Designing a minibinder for a heavy metal-responsive transcriptional regulator

How does a small protein hold on to a surface that mixes charged, polar and greasy side chains? Burying hydrocarbon is rewarding, but any polar group buried along with it gives up water and needs a new partner. We meet this problem on a heavy metal-responsive transcriptional regulator from Myxococcota, using an 84-residue minibinder. All structures and binding effects here are computed, and only experiments could confirm them.

The target sequence, which may be one domain of the protein: MGDGTFTIGTLARRAAVGVQTIRSSERTGLLPQPTRAKGGYRRYGDDAVARLQFVRHATQLGFTLAETKELLALRARQGAPCGTVRRRAEEKLAAIEQKLTELRELRDAVARLVRTCSGDTAVEHCSILAALGEPDTSKKGKSACPPQPRHPAPLPVSRASKRVNAASKTV

The starting binder: SIRSAIIAGLRGLNSFKELRQFIQELRDAGFSPAVQKIASQQLSDFEEDDDDDDDDDNSDSFWFQRQFVQHELEEALKKAEDDQ

Co-folded model of the target and the binder:
């Protein structure tokens, strides 16, 4: 029997996000400030669920939060031309294609290392570890821009939940 | 640079627990008033205890929140650089 509004805890469950994410969304302007009910607690409607889902989907496609905020502003303008949205999407597609090329090159390099190691030896004889320890490369700098791997600092943080980002590590 | 190291450290985190600890370290390190403000706001959000604990290790929820933290930190770090 709700009046079409619900609490922050219910919003978190319906949008499948944490309460801290809802608060961050309000602070950054991606979610409008909610109305307050008697007792001062926040009230949300179904539009908040849809908006959080939109933001999550956009960020999953690689849009930054700043870019997502611009998309939301364009959507709110009645009659706004879709050409601006299309252009932003085309820019993301180009960035994705470049990342696919970089990942393909990384995959090929790792595959070559795997083929050189049978896996039946002790680590002291591992060709993969030996190849990683070699100091120099010949100057085969095909215009592939070798430094494009994000210089990700090899962080002390566990990699258990970053399956995709683990593949971007270059040695 | 300090900015690049902070963002790289953030991107390497894998859980809400690690994220909270990282933000506490940023607040305590005293990089700039803008960074301290964002860190304090984020930590205040973690103090809410309204049944959101069961999803703390949900990878989708964590990665989504990390996007917001990164966004706010990048803005605060740019402001600190511009003020110099």

The residues we edit belong to the binder, and those they touch belong to the target. Each mutant is made from the best design so far and compared with it.

1. We begin in helix 4 with Phe64→Met and Phe68→Trp. Phe64 rests against the target's Val17, Thr21, Val55 and Arg56, and Phe68 against Thr21, Ser24, Ser25, Leu30 and Leu65. This mutant is predicted to bind far worse, with no reliable placement on the target. A flexible chain and a larger ring may fit poorly where two phenyl rings sat.

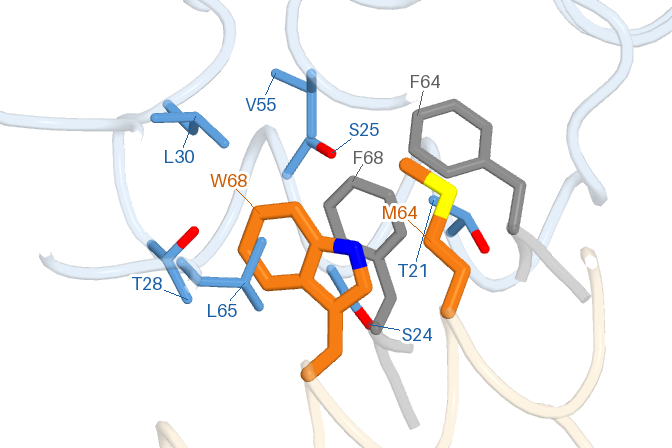
Phe64→Met and Phe68→Trp near the target's Thr21, Leu30, Val55 and Leu65, with old side chains gray, new ones orange and target residues blue. These views use one predicted model apiece and draw its polar contacts as dashes; the text counts only contacts that most of the models share.

2. Next come Phe46→Leu in helix 3, where the ring grazes the target's Gln20, and Asp54→Gln, in a loop with no lasting contact. The computed effect on binding is about nil. The binder shifts and Leu46 settles against Gln20, while Gln54 stays free. We keep neither edit.

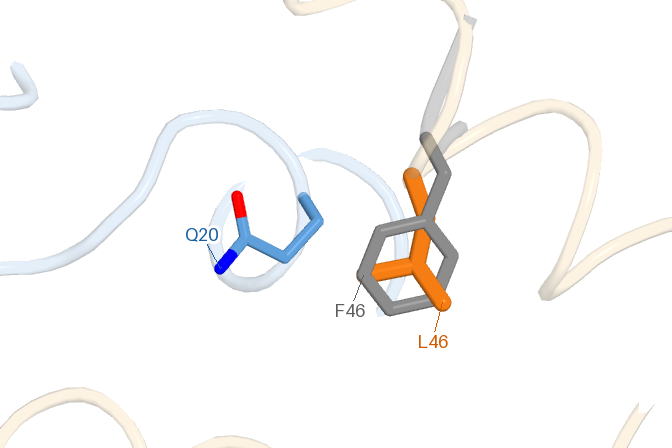
Phe46→Leu beside the target's Gln20.

3. Now we pair Asp49→Ala in helix 3 with Asp54→Gln. Neither aspartate holds a steady contact. The prediction places this mutant above the starting design, so both edits go forward. The binder repositions, and Ala49 brushes the target's Val19 and Gln20. Alanine favors helices and is cheaper than a charge to shield from water, which may help, but such light contacts explain little and neither edit is tested alone.

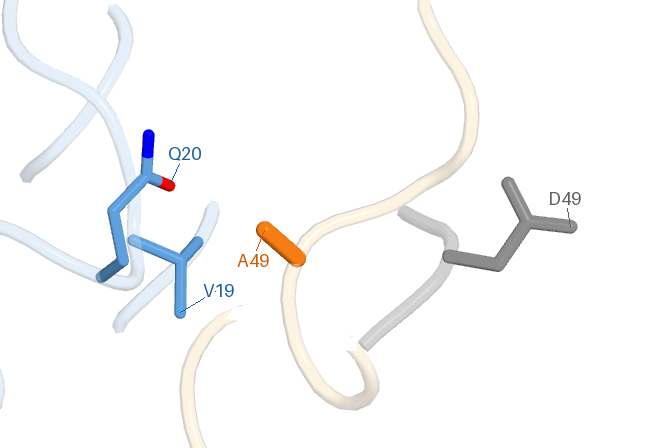
Asp49→Ala near the target's Val19 and Gln20, with the old binder laid onto the new pose.

4. In helix 4 we try Asp60→Gln and Phe64→His. Asp60 has no regular partner, while Phe64 lies on the target's Val17, Thr21, Val55 and Arg56. With these edits, expected affinity falls sharply, and no dependable complex emerges. Histidine is aromatic but polar, probably a poor match for the valines.

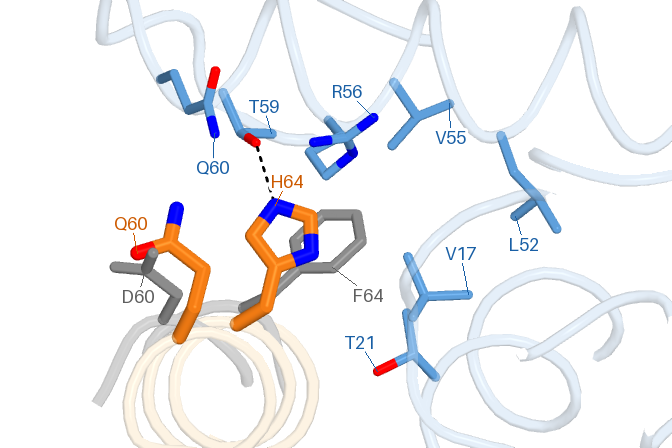
Phe64→His and Asp60→Gln near the target's Val17, Val55, Arg56 and Gln60.

5. Consider Arg11→Asp in helix 1 with Asp45→Leu in helix 3. Arg11 touches the target's Lys169; Asp45 lies against Gln20 and Arg23 and forms a salt bridge with Arg27. Introducing the pair greatly lowers predicted affinity and leaves the binding position uncertain. Leucine cannot balance an arginine's charge, though the charge reversal at position 11 may contribute too.

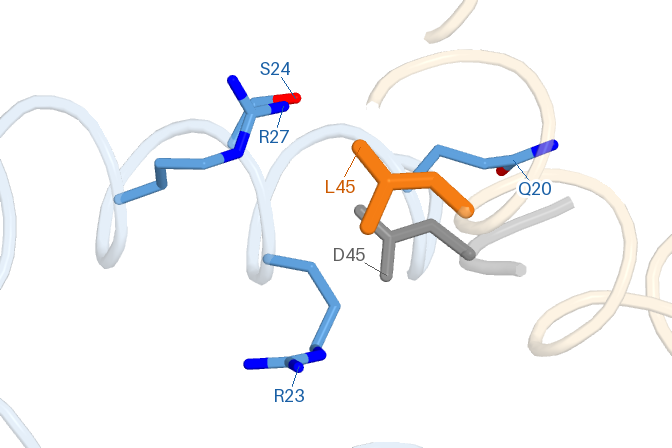
Asp45→Leu near the target's Gln20, Arg23, Ser24 and Arg27.

6. Here we make Ser59→Ala and Phe68→Val in helix 4. Ser59 makes no stable contact, whereas Phe68 reaches from the target's Thr21 to Leu30 and Leu65. The computed verdict is a large loss, without a trustworthy bound structure. Valine is probably too short to fill the ring's space, and it is less comfortable in a helix.

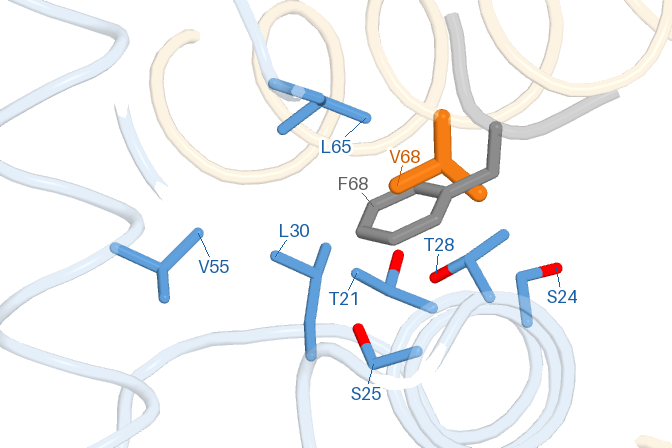
Phe68→Val among the target's Thr21, Ser25, Leu30 and Leu65.

7. We turn to Gly12→Asn in helix 1 and Gln41→Trp in helix 3. Gly12 is unengaged, and Gln41 leans on the target's Arg27. The modelled complex binds worse. In a shifted arrangement, Trp41 still meets Arg27 and Asn12 finds no partner, so the contacts leave the decline unexplained.

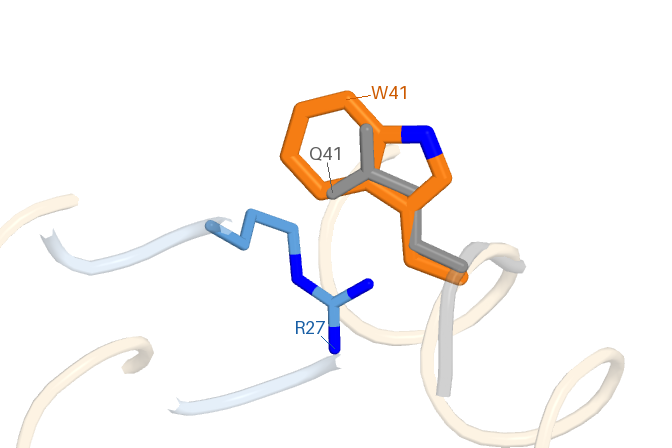
Gln41→Trp beside the target's Arg27.

8. This mutant carries Glu48→Gly in helix 3 and Phe68→Tyr. In the best design so far, Glu48 forms salt bridges with the target's Arg23 and Arg42, and Phe68 sits by Ser25, Leu30 and Leu65. The predicted effect is unfavorable. Tyr68 keeps the ring's contacts and adds a hydrogen bond to Ser25, but Gly48 loses both bridges. As the binder moves, its Phe16 and Asp45 gain contacts, while its His71 leaves the target's Thr28 and its Glu72 stops packing against Arg27. The gains apparently cannot cover the losses.

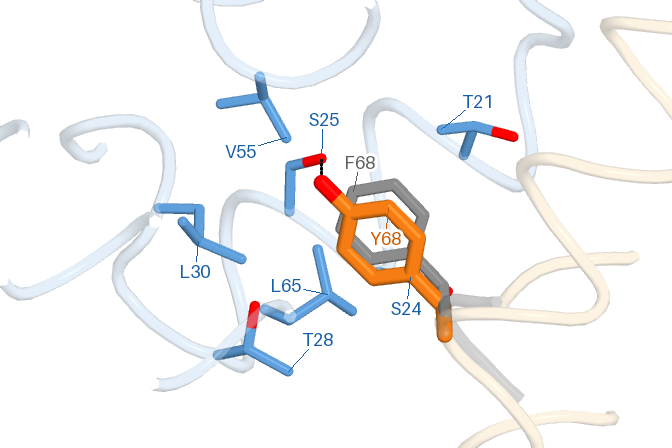
Phe68→Tyr among the target's Ser25, Thr28, Leu30 and Leu65.

9. Staying in helix 3, we make Phe46→Pro and Glu48→Asp. Phe46 now rests on the target's Gln20, and Glu48 spans Arg23 and Arg42. The calculation puts this mutant far below the best design so far. Asp48 bridges only to Arg42, and Pro46 just skims Arg23. The binder's Gln41 gains a hydrogen bond to Arg27, but its Asp45 loses the salt bridge there, Glu72 loses packing, and Gln42 loses its hydrogen bond to the target's Ser24. Proline may distort the helix that presents much of this network.

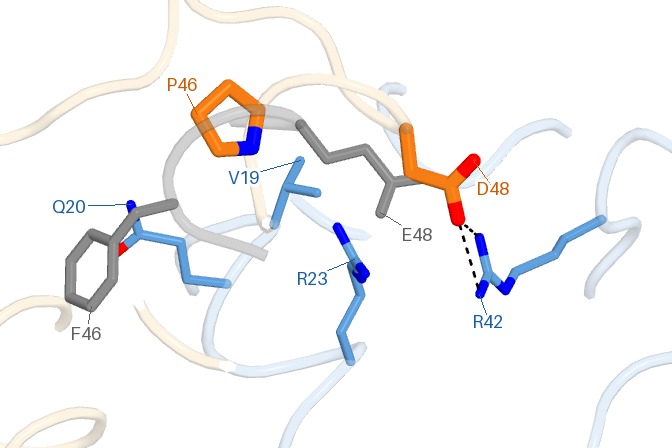
Glu48→Asp and Phe46→Pro near the target's Val19, Gln20, Arg23 and Arg42.

10. Back in helix 4, we try Trp63→Lys and Glu72→Asn. Trp63 covers the target's Thr59 and Gln60. Glu72 pairs with Arg27, touches Thr28 and hydrogen-bonds to Ser24. Should the binder carry both, its predicted affinity drops steeply, and the model cannot place it with confidence. Losing either the broad ring or the negative charge could be responsible.

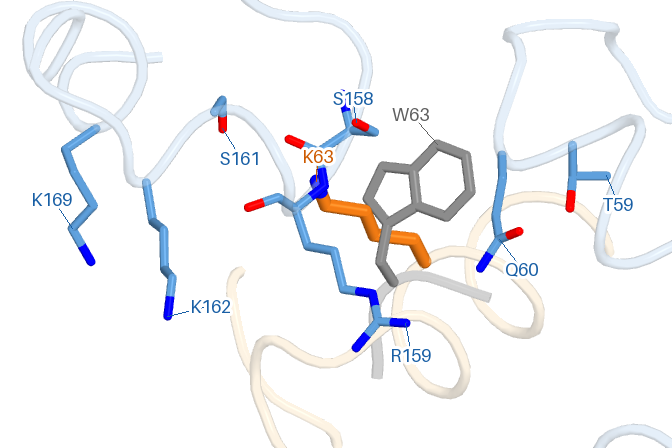
Trp63→Lys near the target's Thr59, Gln60, Arg159 and Lys162.

11. Next are Glu48→Phe and Asp60→Tyr. Glu48 holds the target's Arg23 and Arg42, while Asp60 holds nothing steadily. These edits greatly weaken modelled binding. The binder shifts, with Phe48 against the target's Val19 and Tyr60 against Gln60. That new packing seems a poor exchange for the salt bridges.

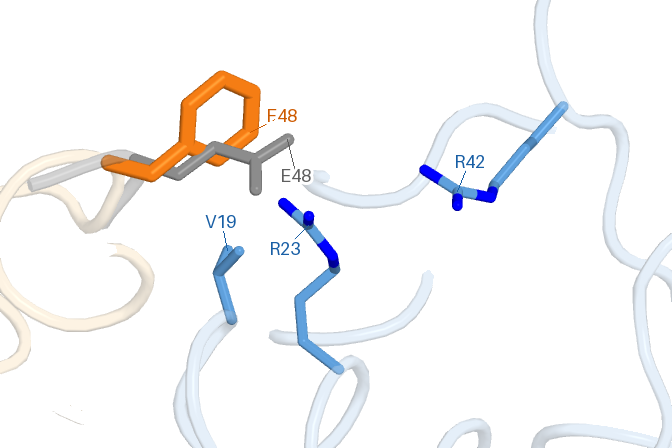
Glu48→Phe near the target's Val19, Arg23 and Arg42.

12. Now take Asp45→Lys with Glu48→Trp. Between them, the original acids pair with the target's Arg23, Arg27 and Arg42. The prediction is a heavy loss, with no credible docking position. Both negative charges are gone, and lysine would probably be repelled by the arginines.

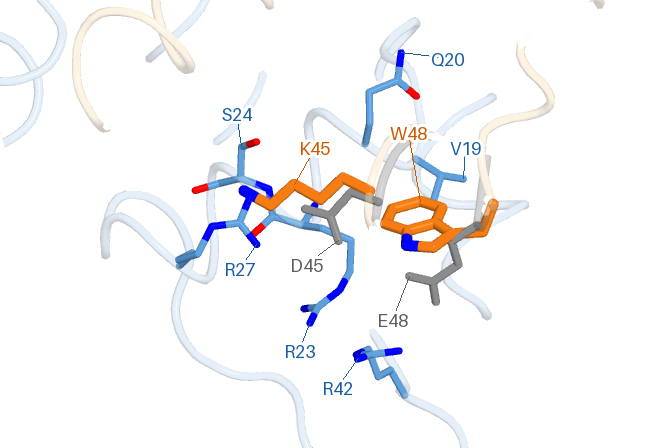
Asp45→Lys and Glu48→Trp near the target's Arg23, Arg27 and Arg42, with the mutant laid onto the earlier design's pose.

13. We combine Gly12→Leu, at a position without steady contact, with Glu48→Asp, at the link to the target's Arg23 and Arg42. This mutant is expected to bind worse. The binder adjusts, Leu12 stays unengaged, and Asp48 reaches only Arg23. In mutant 9 it reached only Arg42, which suggests that aspartate, one carbon shorter, cannot serve both.

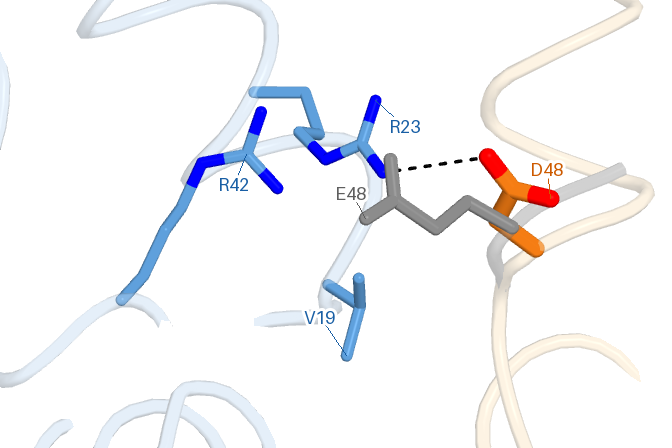
Glu48→Asp near the target's Val19, Arg23 and Arg42.

14. Here the edits are Gln41→Glu and Trp63→Ala. Gln41 touches the target's Arg27, and Trp63 lies across Thr59 and Gln60. The computed effect is unfavorable. In the altered complex Glu41 adds a salt bridge to Arg27, while Ala63 makes no lasting contact. The missing ring plausibly costs more than another acid at Arg27 returns.

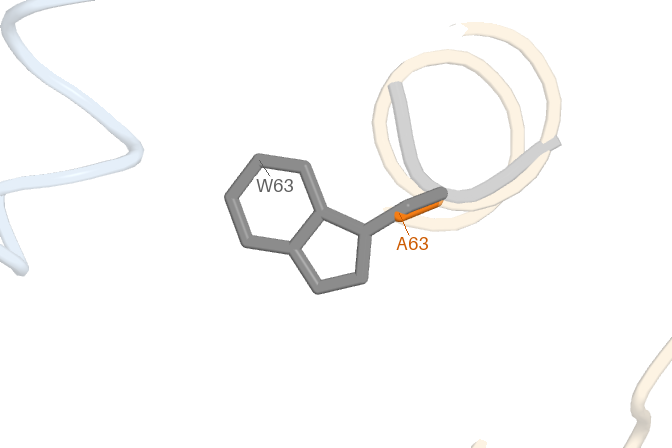
Trp63→Ala, with the old binder laid onto the new pose and no target residue close enough to be drawn.

15. We try Asp45→Glu with Ser59→Asp. Asp45 fits against the target's Gln20 and Arg23 while bridging to Arg27, and Ser59 has no regular partner. The prediction falls well below the best design so far, a large loss. Glu45 keeps the bridge but loses the packing, and as the binder shifts, its Gln42 lets go of the target's Ser24. Asp59 remains unpaired. Length may matter at position 45 as well as charge.

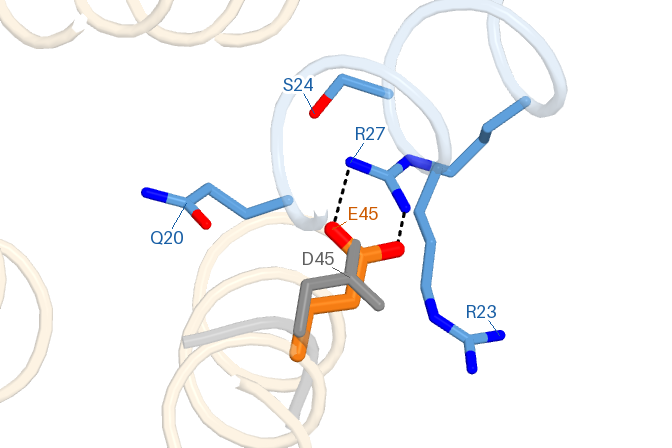
Asp45→Glu near the target's Gln20, Arg23, Ser24 and Arg27.

16. In helix 4 we make Ser61→Ala and Gln65→His. Ser61 grazes the target's Ala16. Gln65 touches Gln20 and hydrogen-bonds to Ser24 and to both the side chain and backbone of Thr21. With these edits, predicted affinity rises, and we keep both. His65 retains a hydrogen bond to Thr21 and packs against it and Gln20. Ala61 still only brushes Ala16, and the shift brings the binder's Phe16 onto Gln20. Better packing may outweigh the lost hydrogen bonds, or alanine may steady the helix.

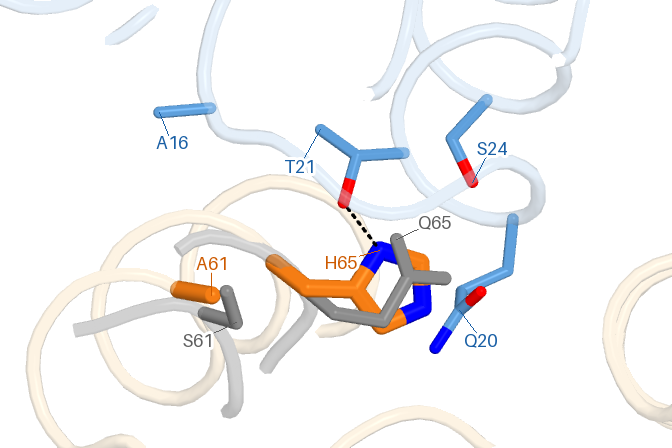
Gln65→His and Ser61→Ala near the target's Ala16, Gln20, Thr21 and Ser24.

Mutant 16 is the best design overall, carrying Asp49→Ala, Asp54→Gln, Ser61→Ala and Gln65→His. Its interface is modelled with confidence, and it is predicted to bind far better than the starting design.

The final sequence: SIRSAIIAGLRGLNSFKELRQFIQELRDAGFSPAVQKIASQQLSDFEEADDDDQDDDNSDAFWFHRQFVQHELEEALKKAEDDQ

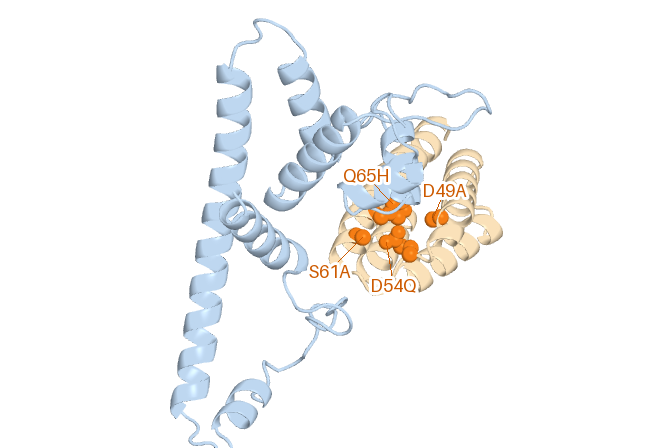
The final complex, with the target pale blue, the binder pale orange and side chains that differ from the start as orange spheres.

So what does this target want? Because the edits come in pairs, each preference is an inference. On binder helix 4, the predictions favor phenylalanine at 64, against the target's Val17 and Val55, and at 68, against Leu30 and Leu65. They also favor a broad ring, Trp63, over the target's Thr59. His65 offers packing and a hydrogen bond at Thr21, and the binder's His71 rests on Thr28, Leu65 and Ala66.

Facing the target's arginines, the predictions favor acids, apparently of particular lengths: short Asp45 for Arg23 and Arg27, longer Glu48 for Arg23 and Arg42, and Glu72 for Arg27. At the margins, small neutral alanines at 49 and 61 accompany the predicted gains. The results argue against removing or reversing those key charges, resizing the rings or making them polar, and putting proline in helix 3. They also caution against accepting one new contact at the price of several established ones.